A minibinder against a gammaproteobacterial uracil DNA glycosylase superfamily protein

The starting design is a 93-residue minibinder that sits against its target through helix 2, a central loop, helix 6 and the C-terminal tail. The target is a uracil DNA glycosylase superfamily protein from Gammaproteobacteria, possibly a single domain of it. Every structure and outcome here is computed, and none is measured.

Target sequence: MKTLPISAAGFGDTTAGIRVYIANRPPMAEYADLVTMQPLHSGETELINRACGNGWRKVFNVYAKLLFALDTKQFAFTQHAGSWQQYRDQYLLQAGSNTALMFSMPELQPAKGAVHIIAGRTHAKALLEAGLPAQLSWLNNEFAVDKHNRLLVCPYFDYRQLNNEKLAFLARLIGALDEAQ

Starting design: MSADYIPTFEEFAERVHYDDAAGGLALLARKHYPDSEIAKLLKPFSLDELVEEGFGEKAMAATGLSREEVIEIAYSLYREFPEEWVYAFANDQ

Backbone model:
């Protein structure tokens, strides 16, 4: 592995049950040197959106919609929210949310633990080249699975790439990670 | 769209997602030309709606603009405010 940081860095819970990995962090001075996990506060996603643009609004909106698409019998992320907008504003990436948005290399823990989602084929390729010890099975040009590591690759969190139909497919893939093989 | 080059209209129209064209039109017209008829007609849409799949259809219904007119106006606004457009609708991977 080259000089990539090995410390977990991102937004949300240190022990999050779902972790989404993206190539870039919001270009804000307070996050430039982030080398740990930092839960967000209520309203902070909107501050990021206003400072960094609607590309980040799309990321947070898609993330919340994904969690809302999960089977509530299997996943409890959204049990206290009446809408994906409420979930995004009051829970997503905050302390106790069990969610994370990661700017660092995945730490894979085989056969149990968190679901890891790499958002974007290009980012997934970069992580593999940097030494990510994953064995990806590609389902198509956009989605891949490493079931042993509970790892998925999907399009970037933007409706242009991860539209509503593909979001529903991703939710089904997440749910399937716990199926007996 | 990348901010690293200036596309022609034809390149923009081929590459831009229609919902982004409509969302960018709404965002930039409301910000820079708030007294314009288009901005007034698009004012009721929330920021979430501007970045949702299907906004292009809603924008046409609200303004009476054709699909091509939406793209043409979006391109004009892109040319005028290219950094703001890229900022709002950057193509991340």
């Amino acid at each position: 592995m080259k000089t990539l940081p090995i410390s977990a860095a991102g937004f949300g819970d240190t022990t999050a049950g779902i972790r989404v990995y993206i190539a870039n962090r919001p270009p804000m001075a307070e996050y430039a040197d982030l080398v740990t996990m930092q839960p967000l506060h209520s309203g902070e996603t909107e501050l990021i959106n206003r400072a960094c643009g609607n590309g980040w609004r799309k990321v947070f909106n898609v993330y919340a919609k994904l969690l809302f698409a999960l089977d509530t019998k299997q996943f409890a992320f959204t049990q206290h929210a009446g809408s994906w907008q409420q979930y995004r504003d009051q829970y997503l990436l905050q302390a106790g949310s069990n969610t994370a948005l990661m700017f660092s290399m995945p730490e894979l823990q085989p056969a149990k633990g968190a679901v890891h989602i790499i958002a974007g084929r290009t980012h997934a390729k970069a992580l593999l080249e940097a030494g990510l010890p994953a064995q990806l099975s590609w389902l198509n040009n956009e989605f891949a699975v490493d079931k042993h590591n509970r790892l998925l690759v999907c399009p970037y969190f933007d409706y242009r790439q991860l539209n509503n139909e593909k979001l529903a497919f991703l939710a089904r893939l997440i749910g399937a990670l716990d199926e007996a093989q | 769209m990348s901010a690293d080059y200036i596309p022609t209209f034809e390149e923009f129209a081929e590459r831009v997602h229609y919902d982004d064209a409509a969302g960018g039109l709404a965002l930039l017209a409301r910000k820079h030309y708030p007294d314009s008829e288009i901005a007034k007609l698009l004012k009721p849409f929330s920021l979430d709606e501007l970045v949702e799949e299907g906004f292009g259809e809603k924008a046409m219904a609200a303004t009476g603009l054709s699909r091509e007119e939406v793209i043409e106006i979006a391109y004009s606004l892109y040319r005028e405010f290219p950094e703001e457009w890229v900022y709002a609708f950057a193509n991340d991977q």

Much of the interface pairs binder acids with target bases. Binder D20 forms salt bridges with target K58 and R160, while binder D48 and E52 pair with target R88 and K65, respectively. Binder L47 and V51 lean on target R57, and binder F89 rests against target K58.

1. What does V51L, in the binder's central loop, do?
Prediction: The variant comes out behind the starting design. Valine fits against target N54, R57 and K58, whereas leucine keeps N54 and R57 but loses K58. Leucine branches farther from the backbone, which may suit the loop less well in this design. The starting design remains the incumbent, the best so far.

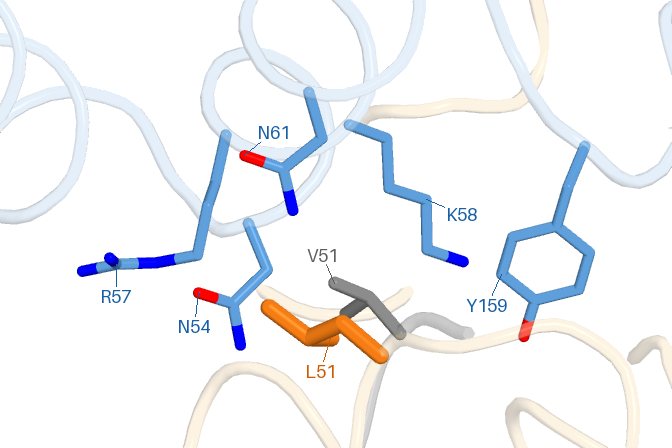
V51L near target N54, R57 and K58, with the old side chain gray, the new one orange and target residues blue. In every panel, a dashed line is a polar contact in that particular model; the text goes by what most predictions agree on, which may be fewer bonds.

2. How does D20Y, in helix 2, compare with the incumbent?
Prediction: It is expected to be a weaker binder. Aspartate pairs with target K58 and R160 and hydrogen-bonds to target Y159. Tyrosine offers a hydrogen bond to K58 and lies against Y159, but cannot form salt bridges, which probably explains the loss. Binder E53 also gives up a hydrogen bond to target N164. D20 stays.

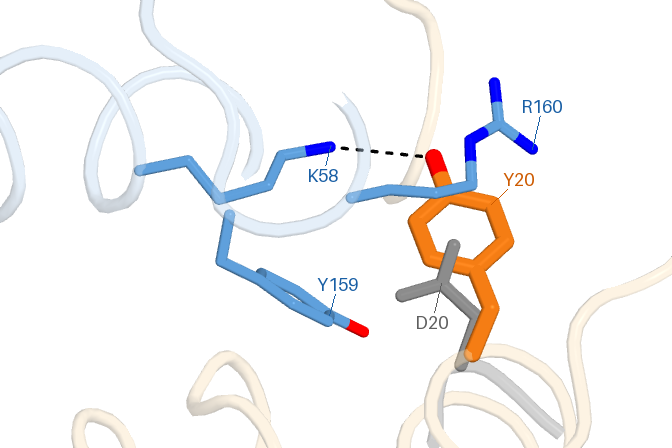
D20Y beside target K58, Y159 and R160.

3. What happens when helix 6 takes both Y87M and A88I?
Prediction: Predicted binding is essentially unchanged. Tyrosine hydrogen-bonds to the backbone of target A51, C52 and G53, while methionine merely rests on C52. Position 88 goes from grazing target N54 and G55 to sharing a backbone hydrogen bond with G55. The changes may offset each other, or both may matter little. Neither is kept.

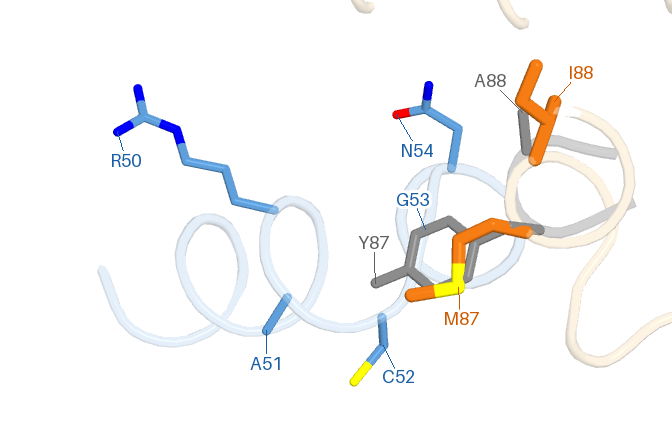
Y87M and A88I beside target residues R50 through N54.

4. How does the binder fare with D48E in the central loop and N91K in the tail?
Prediction: Predicted affinity falls sharply. Binder D48 forms a salt bridge with target R88, hydrogen-bonds to target N61 and lies against target W84, while binder N91 only brushes target R160. The variant cannot be placed reliably. A longer acid may misalign these contacts, or lysine may be repelled by R160, but this step cannot separate the two. Both are discarded.

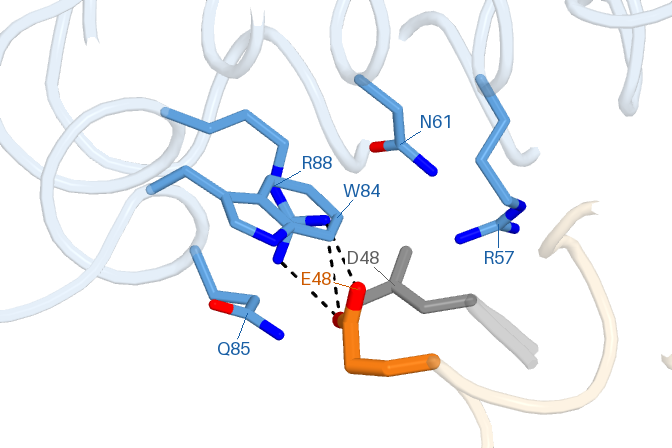
D48E among target R57, N61, W84 and R88.

5. What about D48L together with Q93S, at the C-terminus?
Prediction: This pair comes out far behind and is dropped. No trustworthy pose emerges. Leucine cannot reproduce aspartate's bonds to target N61 and R88, and binder Q93 has only glancing contact with target G120, R121, T122 and Q161, so position 48 is the likelier cause.

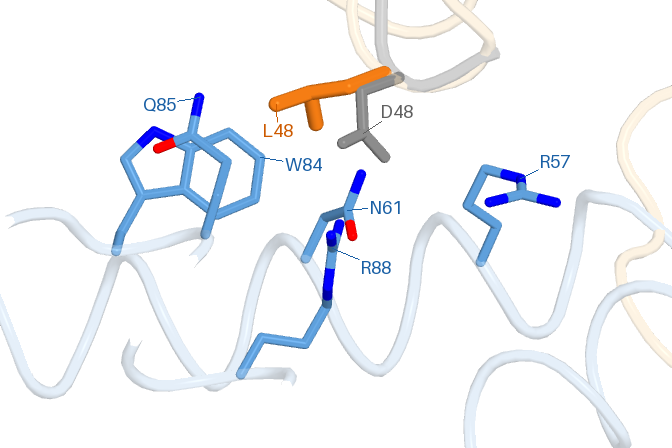
D48L, overlaid on the earlier pose, near target N61, W84 and R88.

6. What follows from the loop mutations H17Q and E52F?
Prediction: Predicted binding is greatly reduced. In the incumbent, H17 lies against target R160 and E52 pairs with target K65, but the variant's placement is uncertain. Phenylalanine would deprive that lysine of its charged partner, though losing the histidine ring may also matter. The incumbent stands.

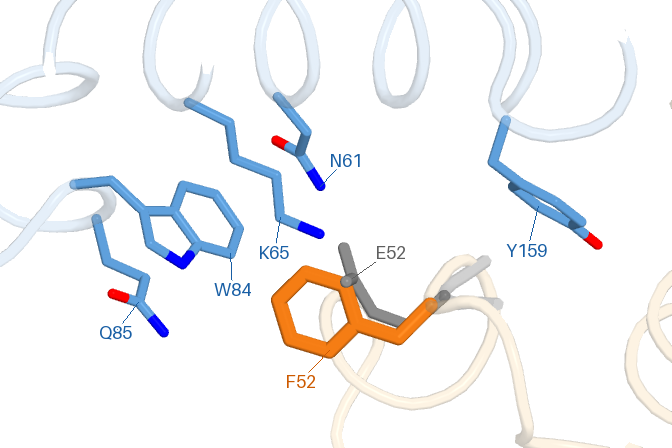
E52F, overlaid on the earlier pose, near target N61, K65 and W84.

7. What does D48L do on its own?
Prediction: It is predicted to bind far worse and is rejected. The dependable pose is lost even with binder Q93 intact, so D48L is enough to account for step 5. Leucine resembles aspartate in shape, which suggests that what counts here is the carboxylate that engages target R88 and N61.

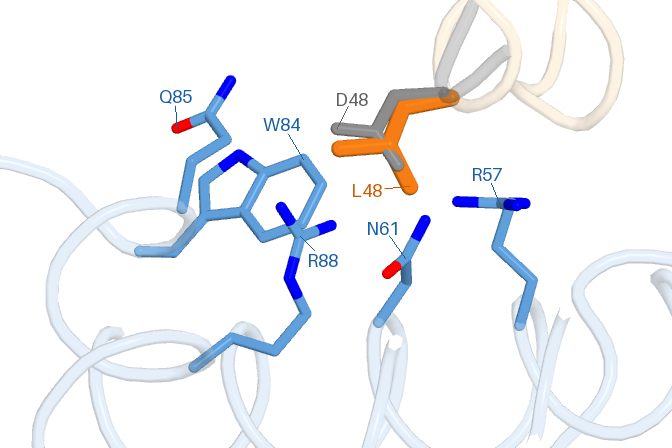
D48L alone, overlaid on the earlier pose, among target R57, N61, W84 and R88.

8. Where do H17L, just before helix 2, and D92E, in the tail, leave the design?
Prediction: They leave it far behind the incumbent, and neither is kept. Binder H17 contacts target R160, while binder D92 rests on target Y156 and makes a backbone hydrogen bond to target Q161. The variant has no reliable pose to compare. Step 6 also replaces H17, hinting that the histidine matters, but neither step isolates it.

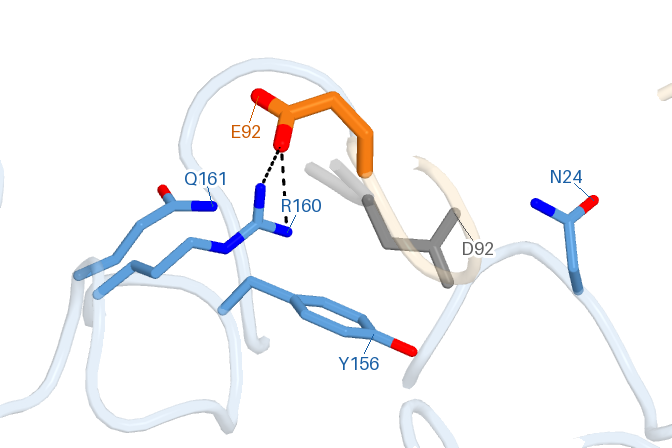
D92E near target N24, Y156, R160 and Q161.

9. What is the effect of Y87W, in helix 6, with A90V just beyond it?
Prediction: Predicted affinity stays about level. Tryptophan still lies against target G53 but lacks tyrosine's hydrogen bonds to the target backbone. Position 90 makes no lasting contact as either residue. Together with step 3, this suggests that those hydrogen bonds contribute little. The incumbent is retained.

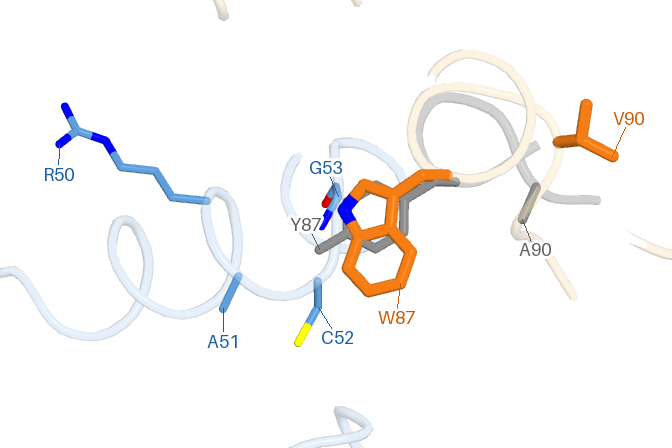
Y87W and A90V with target R50, A51, C52 and G53.

10. How does D20E, in helix 2, combine with D92N, in the tail?
Prediction: The variant is expected to be a much stronger binder. Glutamate keeps the salt bridge to target R160 and the backbone hydrogen bond to target Y159, while releasing target K58. Residue 92 leaves target Y156 and Q161 to rest on target W56 and make a backbone hydrogen bond to target N24. Binder F89 gains a backbone hydrogen bond to K58, and binder H17 and E53 settle against target Y159 and N164, respectively. A longer acid and a less charged tail may let the interface reseat, though neither mutation can take sole credit. Both enter the new incumbent.

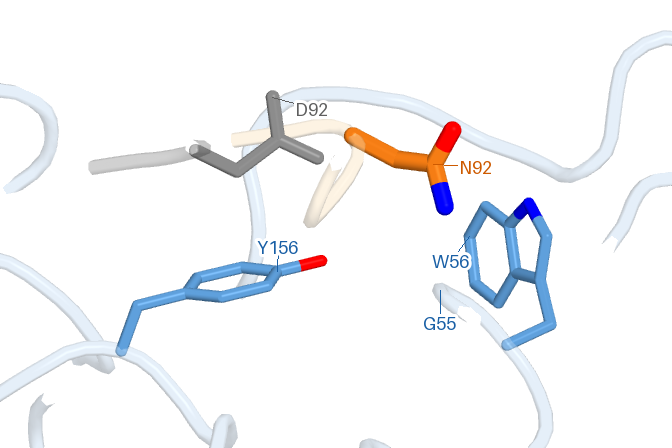
D92N near target G55, W56 and Y156, with the old binder overlaid on the new pose.

11. What does V51L do in this incumbent?
Prediction: Predicted binding is improved, and L51 is carried forward. As in step 1, leucine contacts target N54 and R57 and loses target K58, so its own contacts do not explain the reversal. This time, however, binder A88 gains a backbone hydrogen bond to N54. The rearrangement in step 10 may accommodate leucine better. A mutation's value can depend on the rest of the design.

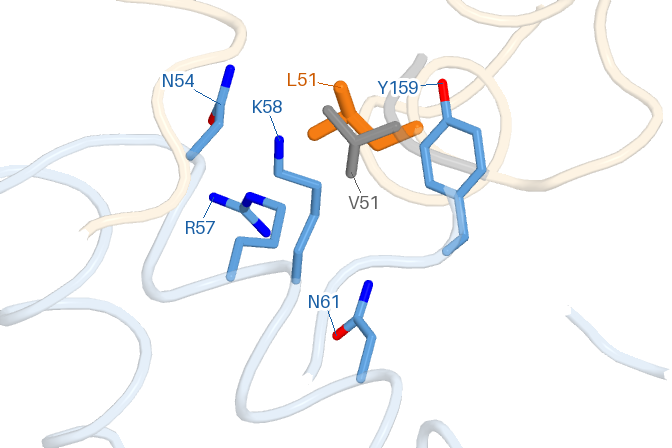
V51L among target N54, R57, K58, N61 and Y159.

12. What comes of pairing L51H, in the central loop, with A90W, in the tail?
Prediction: Predicted affinity drops steeply. Binder L51 nestles against target N54 and R57, and binder A90 skims target G55 and K58. The variant finds no convincing placement. Histidine may substitute poorly for an aliphatic side chain, tryptophan may crowd the tail, or both. The pair is set aside.

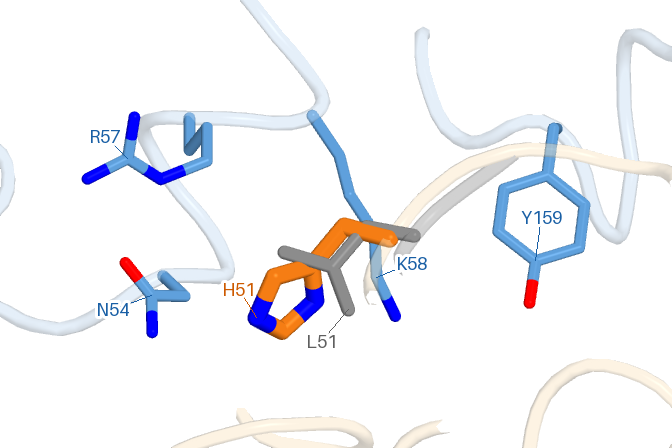
L51H near target N54, R57, K58 and Y159.

13. How does L51F fare alone?
Prediction: It is expected to be a far weaker binder, so L51 stays. Leucine's fit against target N54 and R57 gives way to an unreliable pose. Phenylalanine is also hydrophobic, so the likely problem is a rigid ring too large for a space that accepts valine or leucine.

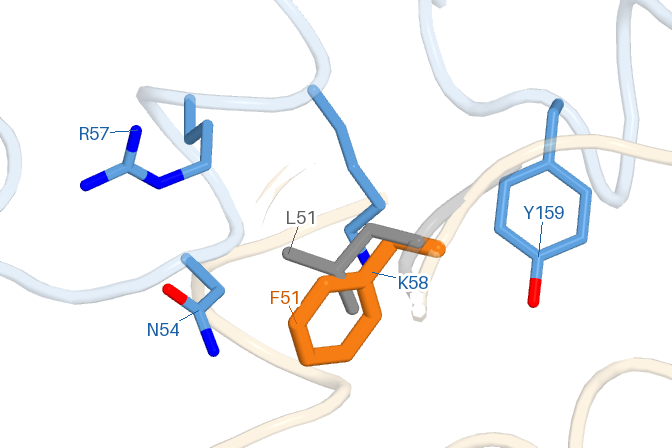
L51F, overlaid on the earlier pose, near target N54, R57 and K58.

14. What happens with E20K in helix 2 and D48F in the central loop?
Prediction: The variant is predicted to bind much worse. Binder E20 pairs with target R160, and binder D48 now pairs with target R57 as well as R88. With both acids gone, the binder cannot be positioned with confidence. Lysine probably repels R160, and phenylalanine cannot balance the other arginines, though each mutation's share is unknown. Neither is kept.

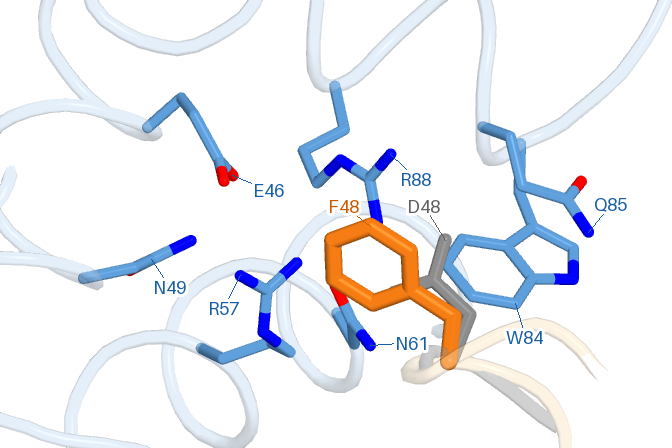
D48F, overlaid on the earlier pose, among target R57, N61, W84 and R88.

15. What do A3L, near the N-terminus, and Y87S, in helix 6, do together?
Prediction: The variant comes out ahead and becomes the incumbent. Position 3 has no persistent target contact before or after, and serine gives up tyrosine's hold on target G53. Binder D19 loses contact with target Y159, binder E20 loses its backbone hydrogen bond to that residue, and binder E52 moves off target W84. These contacts do not explain the gain, and neither mutation is tested alone.

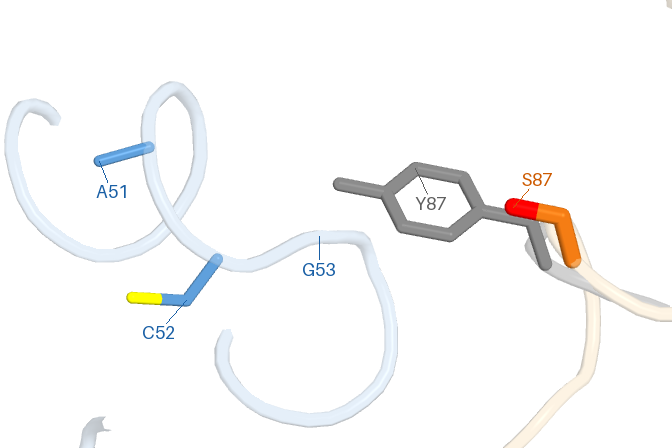
Y87S with target A51, C52 and G53.

The best design overall carries A3L, D20E, V51L, Y87S and D92N. Its interface is modelled with confidence, and it is predicted to bind far better than the starting design.

Final design: MSLDYIPTFEEFAERVHYDEAAGGLALLARKHYPDSEIAKLLKPFSLDELLEEGFGEKAMAATGLSREEVIEIAYSLYREFPEEWVSAFANNQ

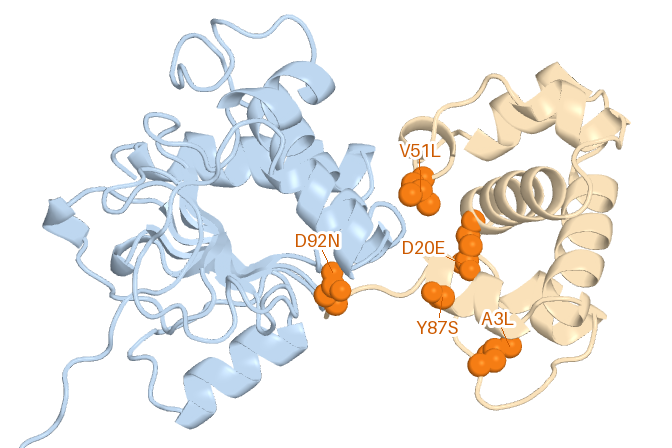
The final complex, with the target pale blue, the binder pale orange and side chains that differ from the start as orange spheres.

The predictions favor a binder that meets this target's basic surface with well-placed acids. The clearest case is binder D48, facing target R57, N61 and R88. Binder position 20 favors an acid toward target R160, with glutamate doing best in combination with a neutral N92 beside target W56. Position 51 favors a moderate aliphatic side chain against target N54 and R57, preferably leucine once E20 and N92 are present.

The best design also keeps H17 against target R160, E52 paired with target K65 and E53 hydrogen-bonded to target N164, although their separate contributions are untested. Binder residues 88 to 93 add hydrogen bonds, many through the backbone, while position 87 needs no large side chain. For predicted binding, the things to avoid are a hydrophobic residue at 48, loss of the negative charge at 20 and an aromatic ring at 51.